# Mutating a nanobody against an acetamidase

The nanobody studied here covers a largely helical patch on an acetamidase from Chloroflexota. This surface mixes acidic, basic and hydrophobic side chains, with a strand and loops adjoining the helices.

Target sequence: MHPVGWTRYGGSTGAMPGYLGASNIGPQFRVCRIENNEIIWNNKLGFPVEPMLGVVGVAPSREARHNGWAGEWGGNFDIQEVTTGARISIPIHHEGALLHIGDMHARQGDGEICGGGGIETGGTATIKVELSETPTEMTWPRIENDQYIMTTACEKPAEDAFRIALSEMILWLEASYEMSRGEAYMFLSQCLEARVTQFVNPSYTYIAKVAKKYLI

Starting binder sequence: EVQLVESGGGVVQPGGSLRLSCAASGFRIILYDLYWYRQAAGIERELIASILYTRKIDYVDSVKGRFTISRDNSENTMYLQMNSLRAEDTGLYYCAALGALSTRSPDEADYWGQGTLVTVSS

Co-folded model of the target and the binder:
């Protein structure tokens, strides 16, 4: 990982456009050193590095490019779980789609609230690419690691993104974990972990997670 | 109260165009499969276009290439763009919404509009 990172905001951007009264000032920048797996914030505070890729996706279909940076093809989802050890499954809707990765962050808070809002840095990502058949019930990208299965969605308002991600998880549990939809819904009411990962792009990203220890 | 309300119907000459809207209130369309039906006088209603919550689209052959269904989830509205209208397109056009996680058929949809009249006459 590059030993220098940076973050920024402008008064009219991010999750609180104009709310800080800074619409007339240009972007504010902060440069941080990254040492020993820590982002040096000031003389008293460092944040542990939690590296991620903000962009993982395939080229959108010609008909689907209207959504810009994020859609069923992935894109600029800004999900912290897109990191080492994760398997990212992206449904390919068109032949010849190309894989895109990028937007490395040394760390990002939920919501990515400043708009350029993680600690941006450079680095190297090593990925393994596999092709498989898309499950019939799957529409949005999935993430899986050793501890969790996860569904994703981008939509506006954020409540709709949550409902899409939740619906994707219900259908996954029905298809692969021997639950009816009603059973999955009640089960998820007890153990779902869900949050907004970015709240600053034209559509907002929700992630829905279920710990694998409950899926036996 | 839950409602679907169609608008945009009217009288048009053959070869003309109309754009229908179906506005939902009391629920969000995001997790609903949406349908356009039409009914001419004395005939059973006919499913003519569908747009699933996944945005997958299907049409009956008689309108394919002339009609375009779309949805705007943020505006909670579905549309039907009708081009190259013919006399046989005359009828009452109404929309329906079926919960996407439902196992029921489109004919058993949860919500129905009251319809908007389209008349194609010279």
């Amino acid at each position: 990982m590059h030993p220098v990172g940076w973050t920024r905001y402008g008064g009219s951007t991010g999750a609180m456009p104009g709310y800080l009264g800074a619409s007339n000032i240009g972007p504010q920048f902060r440069v941080c050193r990254i040492e020993n797996n820590e982002i040096i914030w000031n003389n008293k505070l460092g944040f542990p590095v939690e590296p991620m890729l903000g962009v993982v996706g395939v080229a959108p279909s010609r008909e689907a490019r209207h959504n810009g940076w994020a859609g069923e093809w992935g894109g600029n989802f800004d999900i912290q779980e897109v990191t080492t050890g994760a398997r990212i499954s992206i449904p390919i809707h068109h032949e010849g789609a190309l894989l895109h990765i990028g937007d490395m962050h040394a760390r990002q808070g939920d919501g990515e609230i400043c708009g350029g809002g993680g600690i941006e840095t450079g680095g190297t990502a090593t990925i393994k690419v596999e092709l498989s058949e898309t499950p019939t019930e799957m529409t949005w990208p999935r993430i899986e690691n050793d501890q969790y299965i996860m569904t994703t969605a981008c939509e506006k308002p954020a409540e709709d993104a949550f409902r899409i991600a939740l619906s994707e998880m219900i259908l996954w549990l029905e298809a692969s974990y021997e639950m009816s939809r009603g059973e999955a819904y009640m089960f998820l009411s007890q153990c779902l972990e869900a949050r907004v990962t970015q709240f600053v792009n034209p559509s907002y990203t929700y992630i829905a997670k279920v710990a694998k220890k409950y899926l036996i | 109260e839950v409602q679907l309300v169609e608008s945009g119907g009217g009288v048009v000459q053959p070869g003309g165009s109309l754009r229908l809207s179906c506005a939902a209130s009391g629920f969000r369309i995001i997790l609903y499969d949406l349908y356009w039906y039409r009914q001419a006088a004395g005939i059973e209603r006919e499913l003519i276009a569908s747009i699933l919550y996944t945005r997958k689209i299907d049409y009956v052959d008689s309108v394919k290439g002339r009609f375009t269904i779309s949805r705007d989830n943020s505006e909670n509205t579905m549309y039907l763009q009708m081009n190259s209208l013919r006399a046989e397109d005359t009828g009452l056009y109404y929309c329906a919404a079926l919960g996407a996680l439902s196992t029921r058929s489109p004919d058993e949809a949860d919500y129905w509009g009251q319809g908007t009249l389209v008349t194609v006459s010279s």

Numbering is sequential along each chain and follows no antibody scheme. At the start, the binder's CDR1 loop sets R28, I30 and L31 against the target, while CDR3 contributes L101. Each variant mutates the working design, meaning the best binder so far, and is compared with it. All structures and binding effects are computed predictions, with no experimental measurement behind them.

## Variant 1: D58N + A100V

Binder D58, in CDR2, has no lasting target contact, and A100, in CDR3, grazes target R181. Is D58N + A100V likely to strengthen binding?

Result: No, it is probably neutral, and the starting design stays.

N58 remains off the interface, while V100 forms a backbone hydrogen bond to target R181. Binder L31, Y53 and L101 gain contacts with target I164, E168 and L171, respectively. Why these additions bring no benefit is unclear.

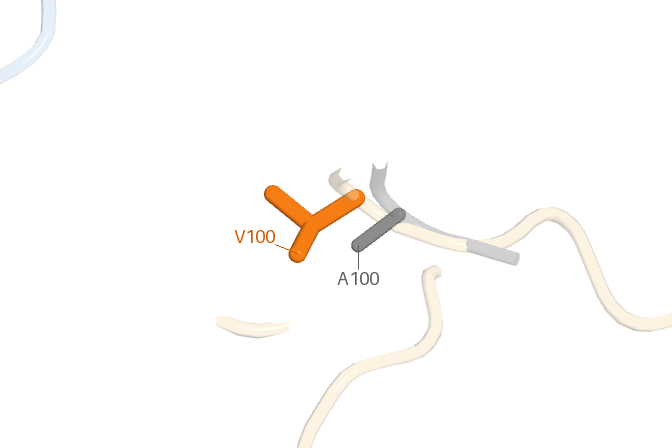
A100V is shown with no target residue near enough to draw; close-ups use gray for the old side chain, orange for the new and blue for the target. Each close-up shows one of several predicted models, with close polar atoms joined by dashes; only those that persist from model to model count as bonds in the text.

## Variant 2: R28K + L31Y

In CDR1, R28 forms a salt bridge with target D160, and L31 rests against target R163 and S167. Does R28K + L31Y reduce the binder's affinity?

Result: Yes, predicted affinity falls, and neither mutation is kept.

The variant cannot be placed reliably on the target, so its contacts are unknown. Lysine's shorter reach or tyrosine's bulk could be responsible.

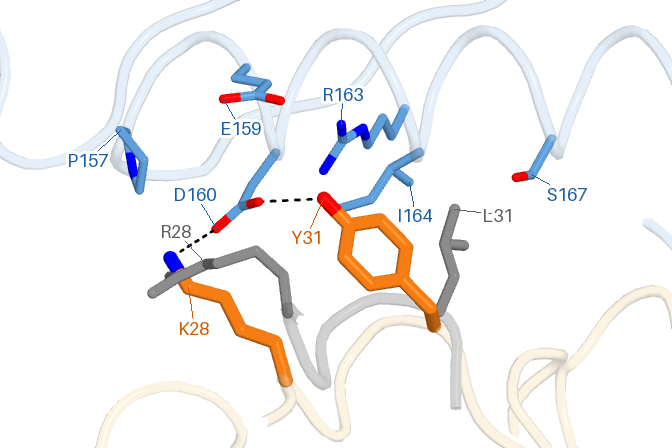
R28K and L31Y are shown near target P157, E159, D160, R163, I164 and S167.

## Variant 3: T54S + R104G

T54, in CDR2, brushes target E72 and T139, while R104, in CDR3, makes no stable contact. What is the net effect of T54S + R104G on binding?

Result: A predicted net gain. This becomes the working design.

S54 lightly touches target T139, and G104 stays clear. Binder Y53 now meets target I164 and hydrogen-bonds to E168, while binder L31 loses target S167. Either mutation might help the loops settle, but this variant cannot separate them.

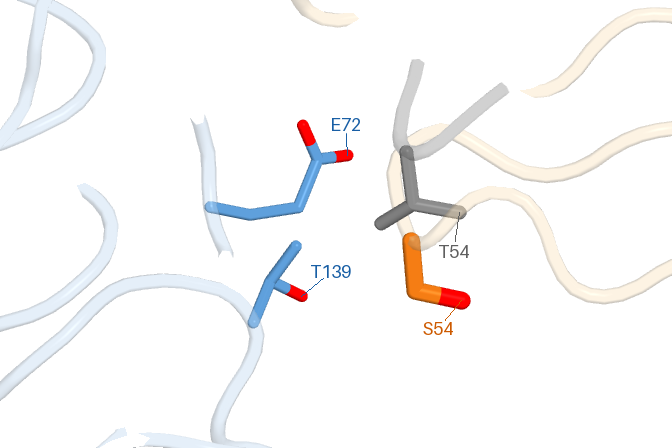
T54S is shown beside target E72 and T139.

## Variant 4: A100V

Binder A100 still only grazes target R181. What does A100V, this time alone, mean for target engagement?

Result: Probably stronger engagement, so V100 is carried forward.

Valine lightly touches target S167, L171 and R181, and neighboring binder L101 gains packing against target L171. A slightly larger hydrophobic side chain may fill spare room here. The neutral outcome of variant 1 could reflect either D58N or the absence of T54S + R104G.

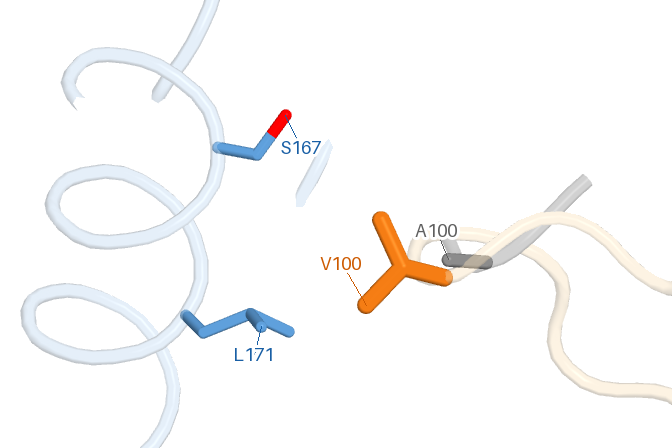
A100V is shown with target S167 and L171.

## Variant 5: D33H + L34M + G99L

Binder D33 and L34 lie in CDR1 and G99 in CDR3, and none contacts the target consistently. Would D33H + L34M + G99L disrupt binding?

Result: No, it is predicted to enhance binding. All three join the working design.

The new residues make no lasting contact either, so the contacts do not explain the gain. An indirect effect on loop shape is possible.

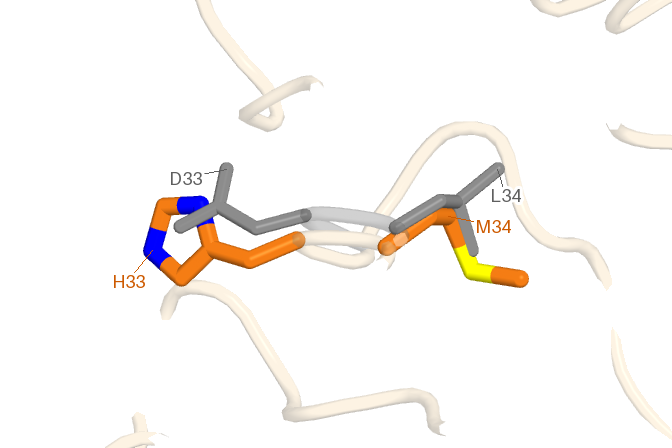
D33H and L34M are shown with no target residue close enough to draw.

## Variant 6: S102Y

In CDR3, S102 makes a backbone hydrogen bond to target R181. Is S102Y likely to strengthen binding?

Result: No, it probably weakens it, and serine stays.

Y102 loses the hydrogen bond and only skims target R181. Even a backbone bond can depend on the side chain, and the large ring may pull this stretch of loop out of position.

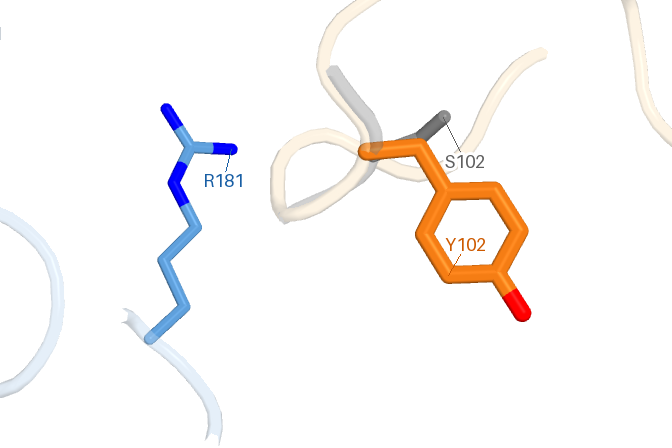
S102Y is shown next to target R181.

## Variant 7: I30H + Y53H + L101K

Binder I30 lies against target E155, D160 and I164. Y53, in CDR2, touches target T139 and hydrogen-bonds to E168. Binder L101 nestles against target S167, I170 and L171, with a backbone hydrogen bond to R181. Does I30H + Y53H + L101K reduce affinity?

Result: Yes, predicted affinity drops sharply. The working design is unchanged.

No dependable bound arrangement emerges. Making hydrophobic contact residues polar or charged plausibly spoils their packing, though no single mutation can be blamed.

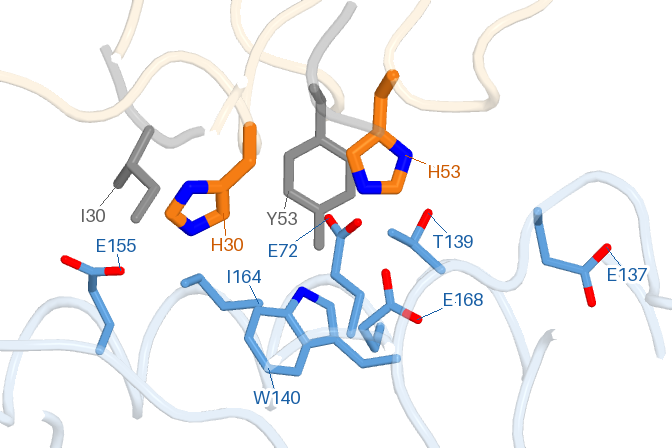
Y53H and I30H are shown among target residues including T139, E155, I164 and E168.

## Variant 8: L101H

Here only binder L101 changes, the residue that lies against target S167, I170 and L171 and bonds to R181. What is the consequence of L101H for engagement?

Result: Probably much weaker engagement, so leucine stays.

Histidine keeps those contacts, adding a hydrogen bond to target S167 and packing against R181. Binder L31 gains target S167, while binder I30 loses target E155. More contacts need not mean a better fit: a polar ring likely suits the hydrophobic target I170 and L171 less well than leucine does.

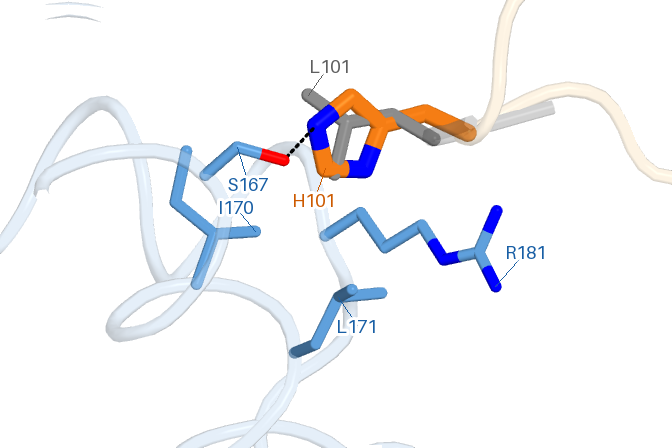
L101H is shown with target S167, I170, L171 and R181.

## Variant 9: R55G

R55, in CDR2, makes glancing contact with target E72 and E155. Would R55G disrupt binding?

Result: No, predicted binding looks undisturbed. With no gain, the working design keeps R55.

Glycine has no stable target contact, and binder R28 adds packing against target D160. Despite the opposite charges nearby, the arginine at position 55 seems to contribute little.

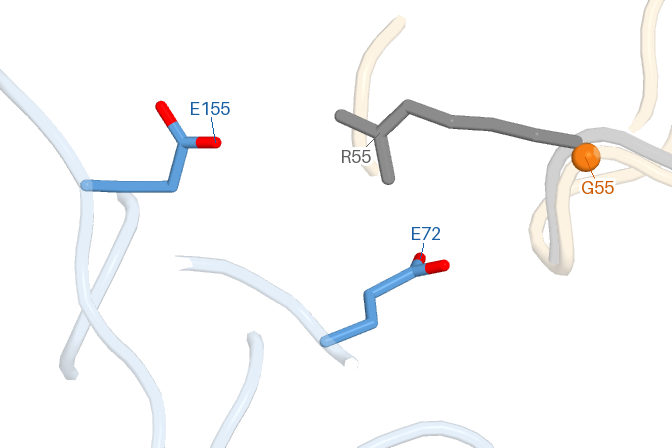
R55G is shown near target E72 and E155.

## Variant 10: M34L

Binder M34 sits off the interface, and this mutation restores the original leucine. Is M34L likely to strengthen binding?

Result: No, it is probably neutral, and M34 stays.

Leucine makes no lasting contact either. This suggests that the gain in variant 5 comes from D33H, G99L or both.

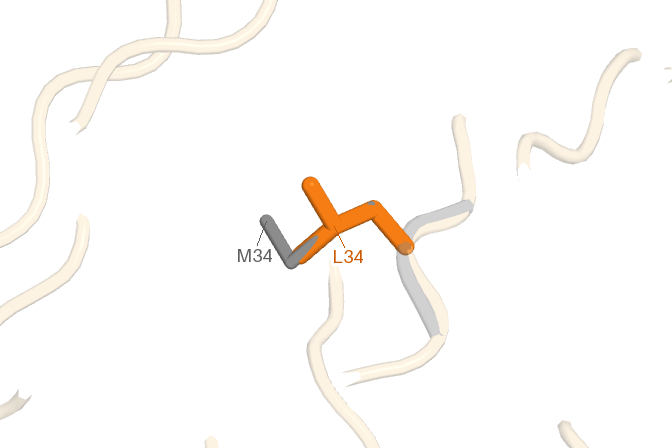
M34L is shown with no target residue within drawing range.

## Variant 11: V100F

Binder V100 sits lightly against target S167, L171 and R181. Does V100F reduce affinity?

Result: Yes, a large reduction is predicted. Valine is retained.

Phenylalanine presses more fully against target S167 and L171, but binder S102 loses its backbone bond to target R181, and binder L31 loses target I164. The ring probably exceeds the available room and displaces other contacts.

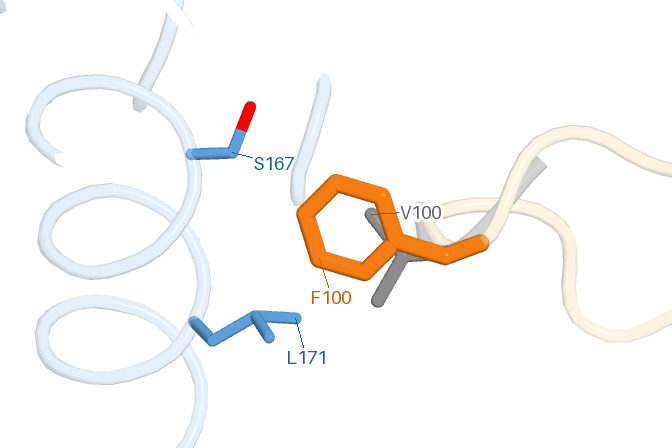
V100F is shown beside target S167 and L171.

## Variant 12: T103P

In CDR3, T103 leans on target R181. What is the net effect of T103P on binding?

Result: No net effect is predicted, so threonine stays.

Proline only brushes target R181. The threonine contact may be worth little, or proline's rigidity may offset its loss.

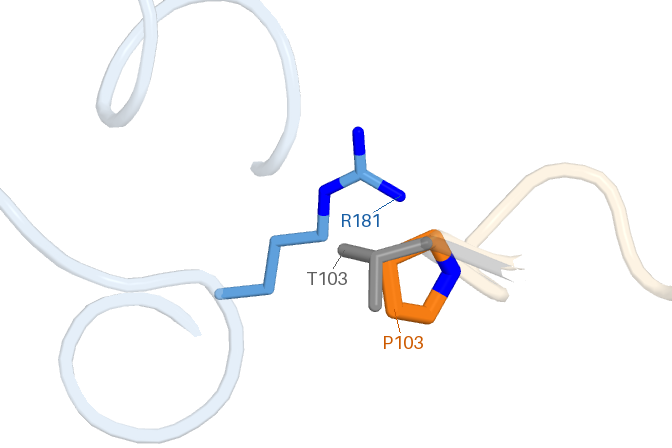
T103P is shown with target R181.

## Variant 13: I30H + L101R

Binder I30 contacts target E155, D160 and I164, while binder L101 contacts target S167, I170, L171 and R181. How should I30H + L101R affect engagement?

Result: Engagement is probably far weaker, and both mutations are dropped.

The binder has no reliable modelled position. As in variant 7, I30H accompanies a positive charge at position 101. Burying that charge against hydrophobic side chains could be costly, but I30H may also contribute.

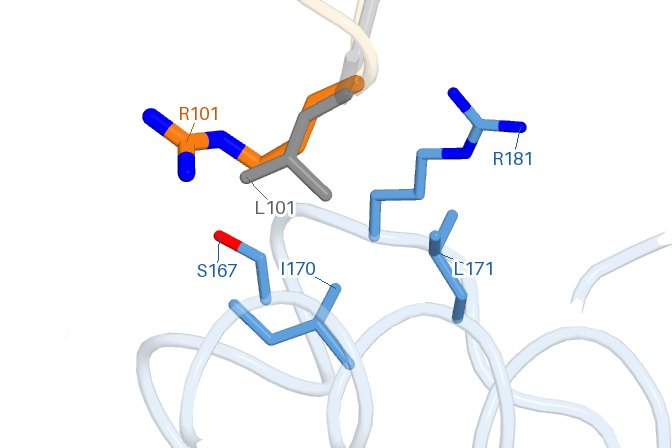
L101R is overlaid on the working design's pose, with target S167, I170, L171 and R181.

## Variant 14: S54T

Binder S54 now rests against target T139, and this mutation restores the starting threonine. Would S54T disrupt binding?

Result: Yes, binding is predicted to suffer. Serine stays.

Threonine makes only marginal contact with target T139, perhaps because its extra methyl group hinders a close approach. This reversal supports a role for T54S in the gain of variant 3.

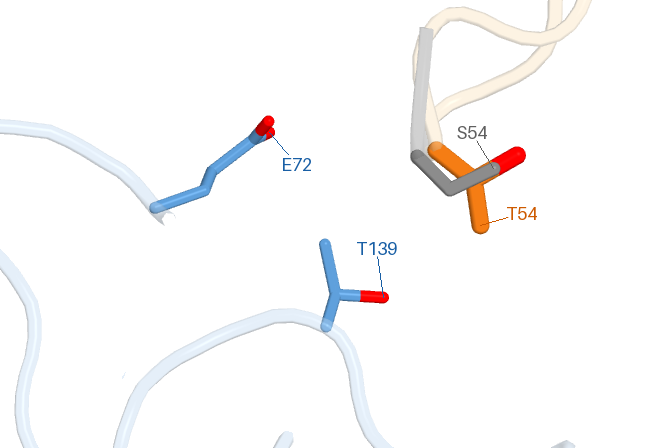
S54T is shown near target E72 and T139.

## Variant 15: Y53H + L101F

Binder Y53 touches target T139 and hydrogen-bonds to E168. Binder L101 meets target S167, I170, L171 and R181. Is Y53H + L101F likely to strengthen binding?

Result: No, it probably weakens it greatly. Neither mutation is kept.

H53 hydrogen-bonds to target T139 and E168 and lies against T139 and W140. F101 keeps leucine's contacts and adds packing against target R181.

Elsewhere, binder I30 trades target E155 and I164 for R163, binder L31 loses target R163, and binder N73 meets and hydrogen-bonds to target E155. These shifts suggest that CDR1 is unseated, though either mutation could be the cause.

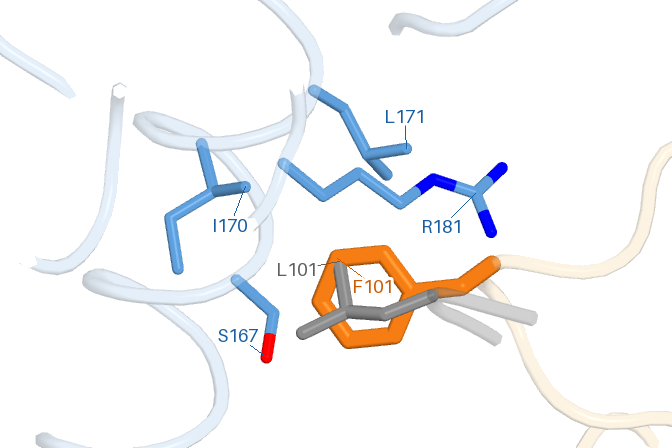
L101F is shown among target S167, I170, L171 and R181.

## Variant 16: R28T

Binder R28 pairs its positive charge with target D160. Does R28T reduce affinity?

Result: Yes, computed affinity is lower, so arginine remains.

Threonine scarcely reaches target D160. Short and uncharged, it cannot form the salt bridge, which likely explains the loss.

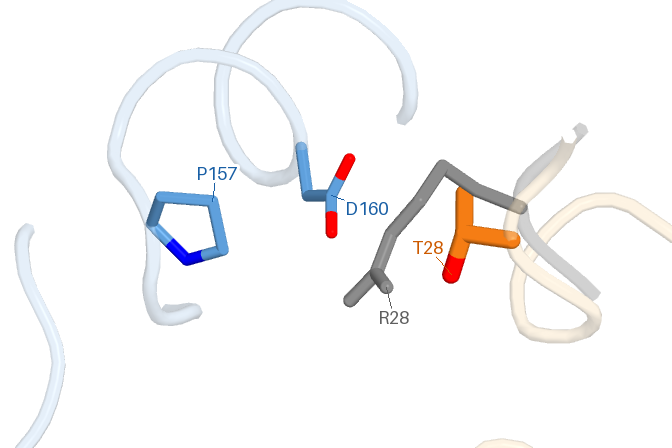
R28T is shown with target P157 and D160.

## Variant 17: L31W

In CDR1, L31 lies against target R163 and I164. What is the net effect of L31W on binding?

Result: A large predicted net loss. Leucine is kept.

Tryptophan retains target R163 but exchanges the hydrophobic I164 for the acidic D160. Its double ring is probably too large to sit where leucine does.

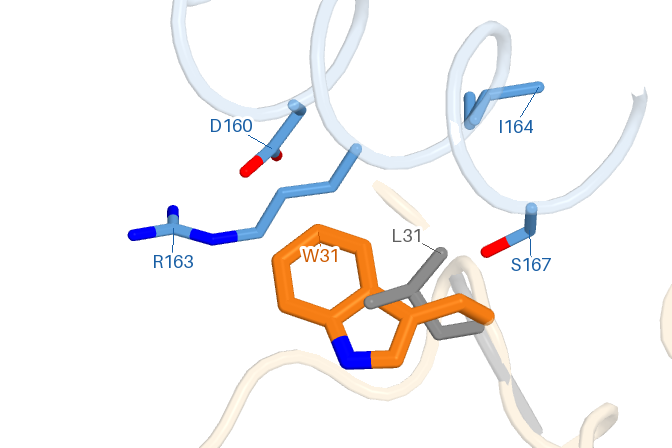
L31W is shown beside target D160, R163, I164 and S167.

## The final design

The best design is variant 5, which carries D33H + L34M + T54S + G99L + A100V + R104G. It is predicted to bind far better than the start, with moderate confidence in the modelled interface.

Final binder sequence: EVQLVESGGGVVQPGGSLRLSCAASGFRIILYHMYWYRQAAGIERELIASILYSRKIDYVDSVKGRFTISRDNSENTMYLQMNSLRAEDTGLYYCAALLVLSTGSPDEADYWGQGTLVTVSS

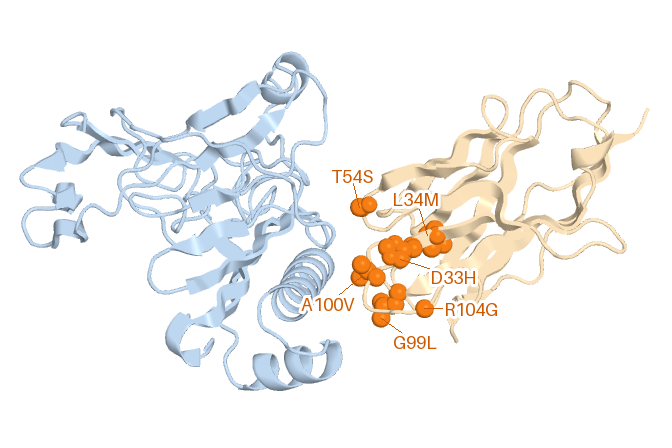
The whole complex shows the target in pale blue, the binder in pale orange and the side chains that differ from the start as orange spheres.

## What this target wants from a binder

In CDR3, the predictions favor leucine at 101 against target I170 and L171, with valine preferred to alanine or phenylalanine at 100. Serine at 102 preserves a backbone hydrogen bond to target R181.

In CDR1, they favor arginine at 28 for the salt bridge to target D160, and aliphatic I30 and L31 around target I164. In CDR2, a small serine at 54 suits target T139, and Y53 supplies a hydrogen bond to target E168. The preferences at binder positions 30 and 53 are less certain, since neither is mutated alone. Positions 34, 55 and 103 tolerate the substitutions tried.

The predictions argue against bulky aromatics at binder positions 31, 100 and 102, against histidine and probably positive charge at 101, and against giving up the salt bridge at 28.